The target is a tetratricopeptide repeat protein.

Target sequence: MDKEINKLYDAGNVDRAIHLLVKKIDAHLQNVDNYLQLSTYLLEQGSADQAQKLLEEAMHLVKKPQELYYNLAICYYMQGEYEKALGLLDQIPNDDLTLYQKALVYQKIGQNQKALAFALTIKNRDAKTLELIGDIWLSMGNFEEAQKNYLSIAEEEKTAKVYFLLGVASFENDRDQAEKYFDKSKSLDAKYYSKAKQQYGNLLGLISGKEKNNG

Starting minibinder sequence: MKRFNPESSSHIKKALKKIMETAKQMYKTEGREKFEALLILAYFANEFSEESAKELLKMAKEFLKEVEKQ

This is the structural model for those sequences.
């Protein structure tokens, strides 16, 4: 990674950092690290289509195209091309990062048993991994295992989404605890909480039959 | 830039159908309240869009109509 270009990027000079990195790529067409750095910036800026085009071209230029597979799989994942993402990920050794990404893809396509198997193989389970395992257990109807995983996340690392889910899951059995979870969700991200609360009410209203239209 | 690949939309529908299959089983073993809870929790856990919420509700209404016809 070019540290001087990264300092510009981290300081908010995104366009200049990208411009310099494009020039560096033009001067060193076979340098994998430059493609990895630029594609990472493009992905963080929401330009997955540009990152994909860059990496697909680089696949024909670099000596070891497999070094690009992870970032290209992220591009495919972000654009919903899940089979292409898996095709690349299956060619990468299963380290924790690759296992996490495989679990995400299998979760998105609804293959929850496979998603869980990959996620449970992760050795160093950080907060995002514990949240993902909880999410997969919820999709499989195992509320107890989901709650266990969410609660195992360190307090300072729990997200507004996790607190909201804990609140919904607790509401029938312990209303006082559920309200505490909802308060934490709201304090962490009031915009998330307001949207989630509205959508929760909409889903309950429509499922319960109180509203006659989808709505 | 394409935000929604048609193939991606097909995968979202498949994911929603898998959740619905699980929820229908929950209905049989635990009742309607657990069916509703599963749909809501899975919706938020998977971070589905508002468009996906409409599709999920459509499937839920169709199932509940079918069960109530008996």
């Amino acid at each position: 990674m070019d540290k001087e270009i990264n300092k510009l990027y981290d300081a908010g000079n995104v366009d200049r950092a990208i411009h310099l990195l494009v020039k560096k790529i033009d001067a060193h067409l076979q340098n994998v690290d430059n493609y990895l750095q630029l594609s990472t910036y493009l992905l963080e800026q929401g330009s997955a289509d540009q990152a994909q085009k860059l990496l697909e071209e680089a696949m024909h230029l670099v000596k070891k195209p497999q070094e690009l597979y992870y970032n290209l799989a992220i591009c495919y994942y972000m654009q919903g091309e899940y089979e292409k993402a898996l095709g690349l990920l299956d060619q990468i050794p299963n380290d924790d990062l690759t296992l996490y990404q495989k679990a995400l893809v299998y979760q998105k396509i609804g293959q929850n048993q496979k998603a869980l198997a990959f996620a449970l193989t992760i050795k160093n389970r950080d907060a995002k991994t514990l949240e993902l395992i909880g999410d997969i257990w919820l999709s499989m109807g195992n509320f107890e295992e989901a709650q266990k995983n969410y609660l195992s996340i360190a307090e300072e690392e729990k997200t507004a989404k996790v607190y909201f889910l804990l609140g919904v899951a607790s509401f029938e059995n312990d209303r006082d605890q559920a309200e505490k979870y909802f308060d934490k969700s709201k304090s962490l991200d009031a915009k998330y909480y307001s949207k989630a609360k509205q959508q929760y009410g909409n889903l309950l209203g429509l499922i319960s039959g109180k509203e006659k239209n989808n709505g | 830039m394409k935000r929604f690949n048609p193939e991606s939309s097909s995968h979202i529908k498949k994911a929603l159908k898998k959740i619905m299959e699980t929820a229908k089983q929950m209905y049989k073993t635990e009742g309607r309240e657990k069916f509703e809870a599963l749909l809501i929790l899975a919706y938020f856990a998977n971070e589905f869009s508002e468009e996906s919420a409409k599709e999920l509700l459509k499937m839920a209404k169709e199932f509940l109509k079918e069960v109530e016809k008996q």

Every structure and effect described here comes from computational prediction, not from measurement.

Variant K18Y is predicted to preserve affinity. In the binder's first helix, K18 only grazes target G110, while the tyrosine lies against target N112 and M140. Elsewhere, binder N46 loses its backbone hydrogen bond to target K108, so gain and loss may cancel. The starting design remains the current lead.

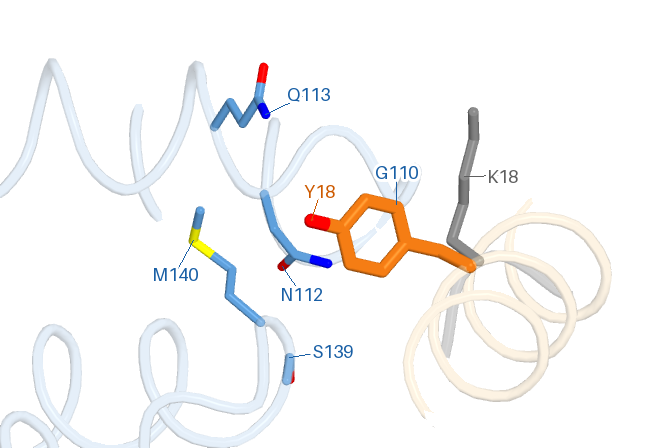
K18Y, with the old side chain in gray, the new one in orange and target residues, including G110, N112 and M140, in blue. Dashes in these pictures mark polar contacts in a single prediction; a bond that most other predictions lack is treated as absent in the text.

F44Y renders the binder far less potent in the prediction. F44, in the second helix, nestles among target F164, L165, A196, Q199 and Y200. With tyrosine there, the binder cannot be placed reliably, so there are no new contacts to inspect. Perhaps this largely nonpolar pocket has trouble accommodating a hydroxyl on the end of a rigid ring.

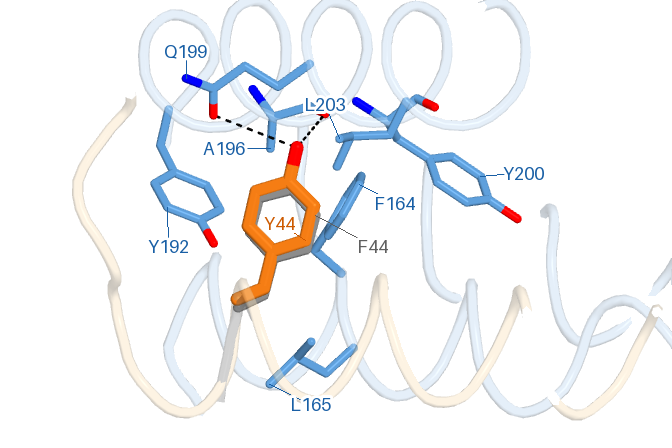
F44Y among target F164, L165, A196, Q199 and Y200.

If I had to sum up the prediction for E47Q in a word, it'd be worse. The binder's loop residue E47 forms a salt bridge with target K161, though it also sits near the like-charged target E131. Neutral glutamine merely brushes target K108 and K161. The salt bridge seems to be worth more than relief from the repulsion.

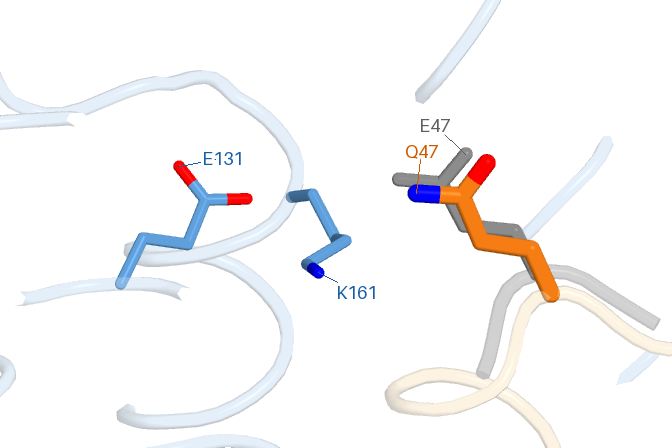
E47Q beside target E131 and K161.

Variant T22S/E33K/K34A/L38R is expected to lower affinity sharply. In the current lead, T22 rests on target M140, E33 lies near target E172, K34 skims target F143, and L38 covers target G141 and F143. The variant has no dependable binding arrangement. Putting a charged arginine on a nonpolar patch is a plausible cause, but the edits cannot be judged separately.

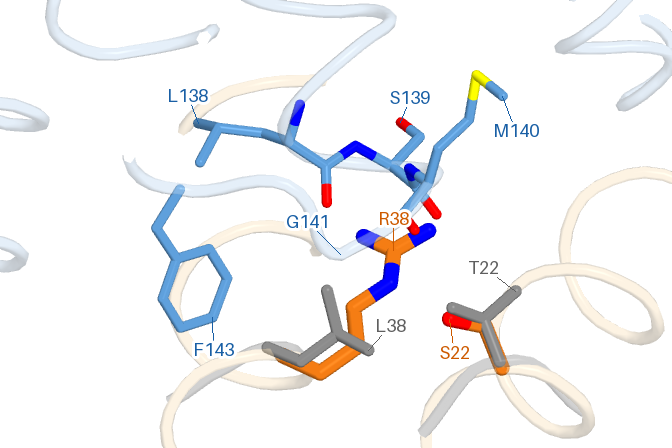
L38R and T22S, laid onto the earlier design's pose, near target M140, G141 and F143.

E7H leaves the binder's predicted potency about where it was. E7, in the loop before the first helix, makes only glancing contact with target E83, and histidine finds no lasting partner. This side chain appears to contribute little, and the edit is not kept.

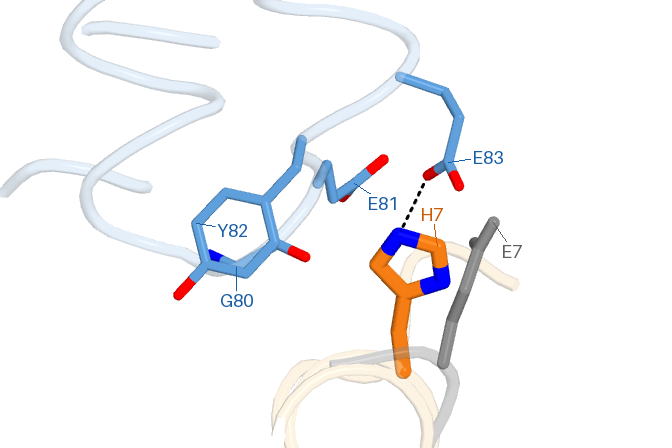
E7H near target G80, E81, Y82 and E83.

In a word, the computed result for A37G is worse. The methyl group of binder A37 sits against target F143, and glycine gives up that contact. Elsewhere, binder Y43 gains a hydrogen bond to target Q199, while binder E7 comes near the like-charged target E81. Lost packing and glycine's tendency to loosen helices could both contribute to the decline.

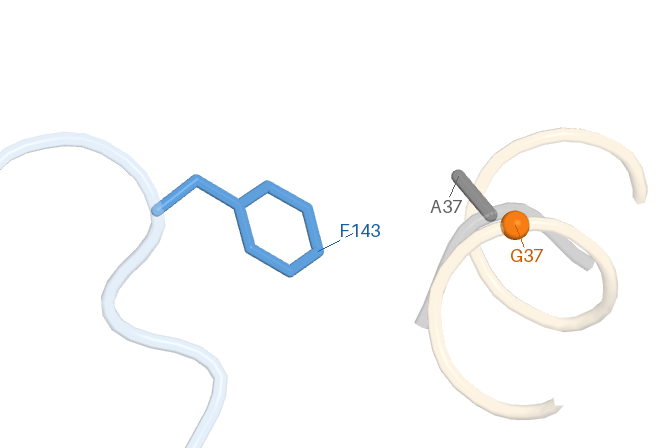
A37G next to target F143.

Variant L38F/I40M/L41P/E47F is modelled as strongly affinity-lowering. The original residues span much of the interface: L38 meets target G141 and F143, I40 meets target Y200 and L204, L41 sits among target L138, F143, L165, V168 and A169, and E47 pairs with target K161. No trustworthy complex emerges afterward. A proline within the second helix could distort it, and phenylalanine cannot keep the salt bridge, though neither effect is isolated here.

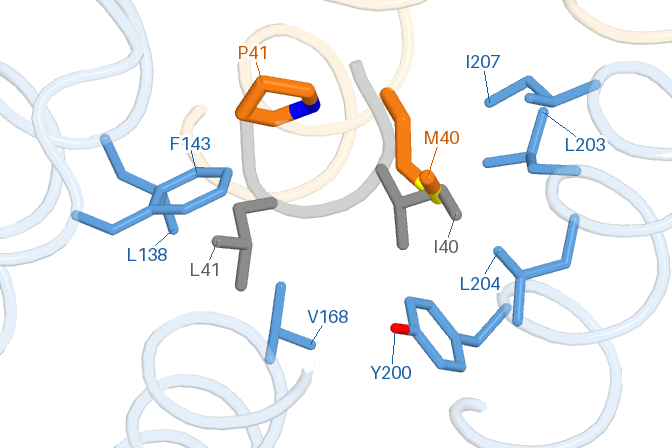
L41P and I40M with target L138, F143, V168, Y200 and L204.

F44R renders the binder less potent by prediction. Arginine still lies against target L165 and A196 and reaches target Y192, but gives up the ring's contacts with target F164, Q199 and Y200. Its flexible stem may stand in for some of the nonpolar packing while steering its charge away. That could explain why it costs less than the rigid tyrosine does.

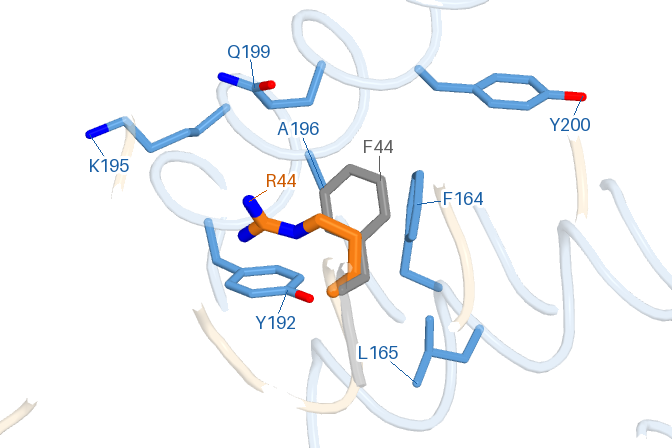
F44R among target F164, L165, Y192, A196 and Y200.

Summing up the prediction for E50P takes two words: far better. The contacts don't explain it, since glutamate and proline both just brush target Q199, and binder N46 loses its backbone hydrogen bond to target K108. Position 50 lies near the start of the binder's third helix, where proline often fits well, so it may help hold the backbone in a useful shape. This variant becomes the current lead.

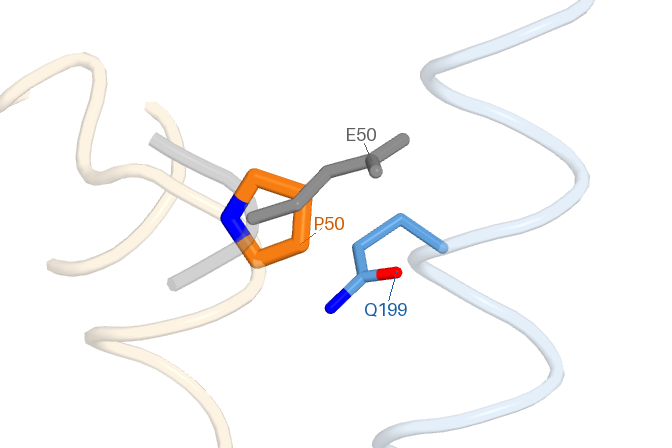
E50P near target Q199.

Variant L41I is predicted to lower affinity greatly. In the current lead, L41 fits against target L138, F143, V168 and A169, whereas the isoleucine variant has no reliable placement. The two side chains are the same size, but isoleucine branches right beside the backbone. That shape may crowd a spot where the helix runs close to the target.

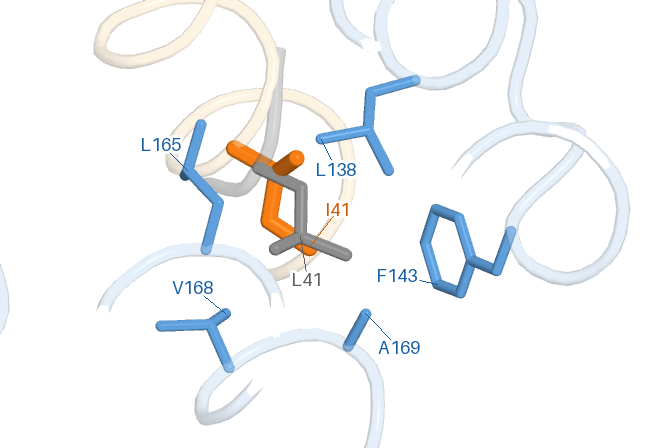
L41I among target L138, F143, L165, V168 and A169.

P50V makes the binder less potent in the model. Valine grazes target Q199 just as proline does, so contacts again offer no explanation. The result fits the idea that proline helps through its constrained backbone, which another small nonpolar residue cannot supply. P50 stays.

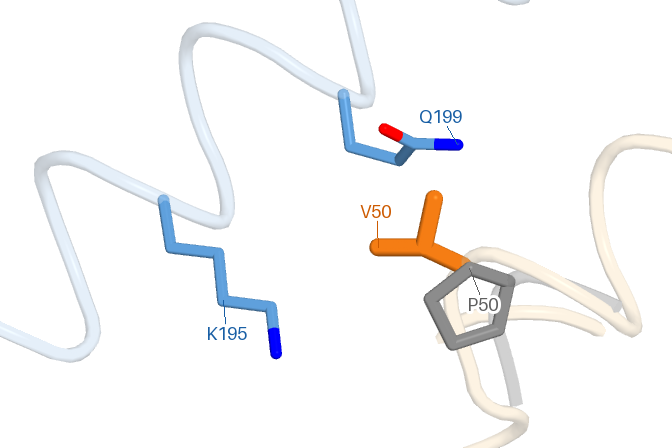
P50V near target K195 and Q199.

My short summary of the prediction for L38Y is much worse. Tyrosine keeps leucine's contacts with target G141 and F143, and adds packing against target S139 and a hydrogen bond to its backbone. Binder H11, K18 and M26 also gain contacts, but binder T22 comes off target M140 and binder A37 comes off target F143. The contacts alone don't account for so large a drop, although fitting in the hydroxyl-tipped ring may disturb the neighboring packing.

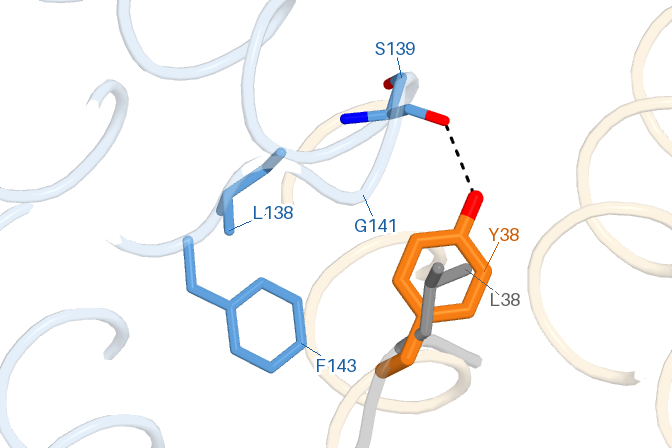
L38Y beside target L138, S139, G141 and F143.

Variant K18E/L39V/I40K/A42L is computed to be severely affinity-lowering. Beforehand, binder L39 leans on target I207 and binder I40 on target Y200 and L204. Binder K18 lightly touches target G110, as binder A42 does target L138 and S139. The variant yields no convincing complex. Lysine on a hydrophobic surface is one suspect and extra bulk at position 42 another, but any of the edits could be responsible.

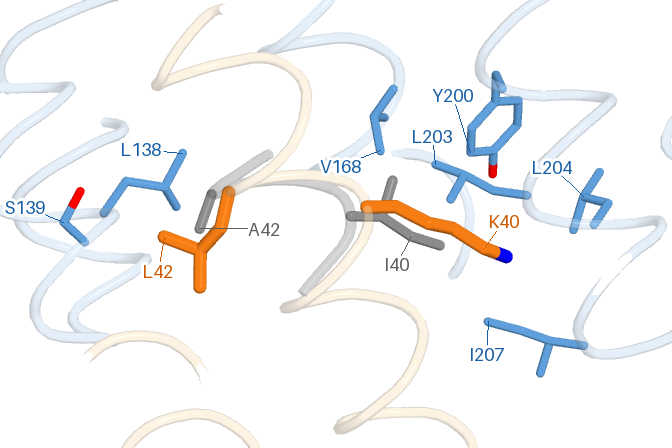
I40K and A42L with target L138, S139, Y200 and L204.

A37L renders the binder more potent in the prediction. Leucine sits against target F143 as alanine does, while binder M26 gains contact with target F143 and binder K61 with target L206. Taken with the loss from glycine, this suggests that the aromatic patch rewards more nonpolar surface from a helix-friendly residue. A37L joins E50P in the current lead.

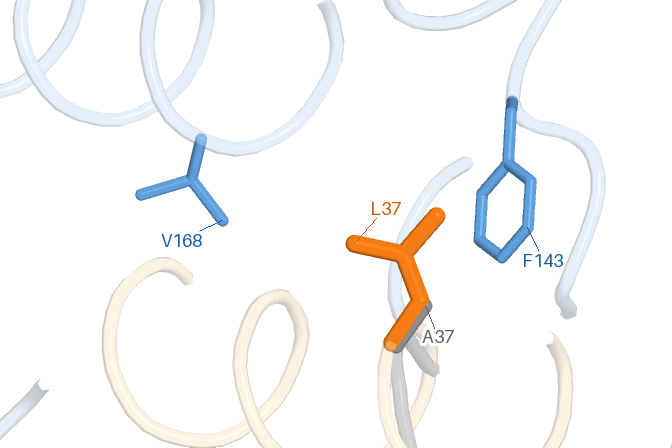
A37L next to target F143 and V168.

If I had to sum up the modelled effect of I12A/L38F/L41G/L57A in a word, it'd be better. Binder position 12 has no steady partner before or after. F38 keeps the contacts with target G141 and F143 and adds target S139. G41 gives up leucine's extensive packing and only skims target L138, L165 and V168. In the third helix, A57 holds on to target L206 but lets go of target L203 and I207.

The binder also shifts on the target. Its F4 now lies against target L43 and I74, and its R3 approaches the like-charged target K161. Binder T22 and M26 leave target M140 and F143 respectively, and binder R32 loses its hydrogen bond to the backbone of target I207. Smaller side chains may let the helices settle differently, but no single edit can take the credit. All four pass into the current lead.

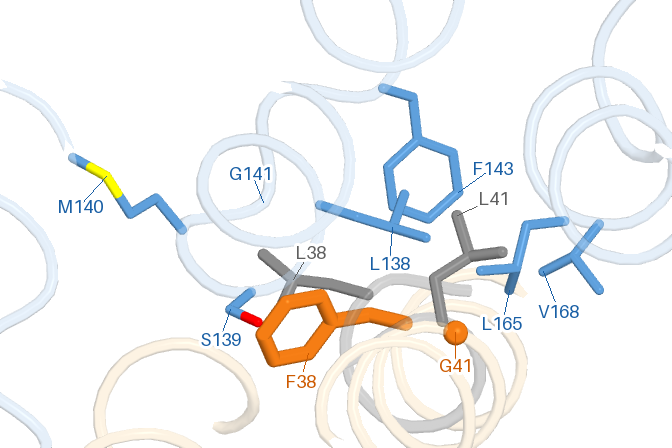
L38F and L41G with target L138, S139, G141, F143, L165 and V168.

Variant E36L is expected to preserve affinity. Binder E36 already rests on target L204. Leucine keeps that contact and adds target I207, while binder A45 gains a backbone hydrogen bond to target K161. Glutamate's carbon stem may already provide most of the useful packing here, and the current lead is unchanged.

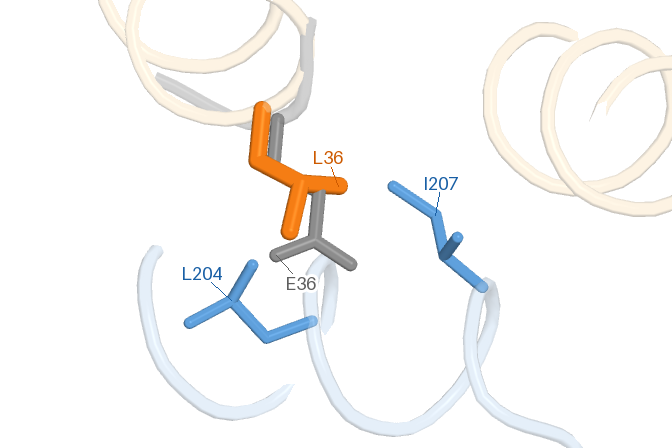
E36L beside target L204 and I207.

The best design overall carries I12A/A37L/L38F/L41G/E50P/L57A. It is predicted to bind far better than the starting design, with a confidently modelled interface.

Final sequence: MKRFNPESSSHAKKALKKIMETAKQMYKTEGREKFELFLIGAYFANEFSPESAKELAKMAKEFLKEVEKQ

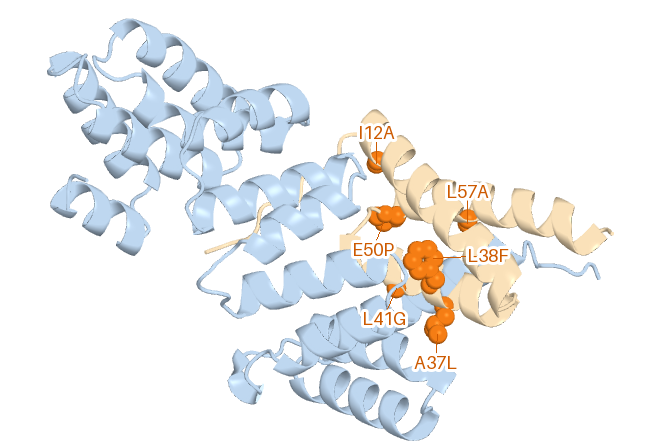
The whole final complex, with the target in pale blue, the binder in pale orange and side chains that differ from the start as orange spheres.

The predictions favor a binder whose second helix presents a mostly nonpolar face to this target. Phenylalanine is the best of the residues tried at binder position 44, in the pocket formed by target F164, L165, A196, Q199 and Y200. Leucine is favored at 37, where it ends up against target F143, V168 and F171. Binder I40 and Y43 extend this face over target Y200, L203 and L204, though neither is tested alone. F38 and G41 are supported only as part of a combination with A12 and A57.

Around that core, the predictions favor a negative charge at binder position 47 to pair with target K161, and proline at 50, probably for backbone shape. The final model also lays binder F4 and P6 against target M78 and its neighbors, with salt bridges from binder R3, E33 and K34 to target D135, R175 and E172 respectively. What each of these contacts is worth remains untested.

The predictions argue against tyrosine at binder positions 38 and 44, arginine at 44, glycine at 37, isoleucine at 41 and, less certainly, proline or new charges in the nonpolar face of the second helix. Extra contacts at 18 and 36 bring no clear predicted gain, which suggests that this target rewards a well-shaped fit more than added contact alone.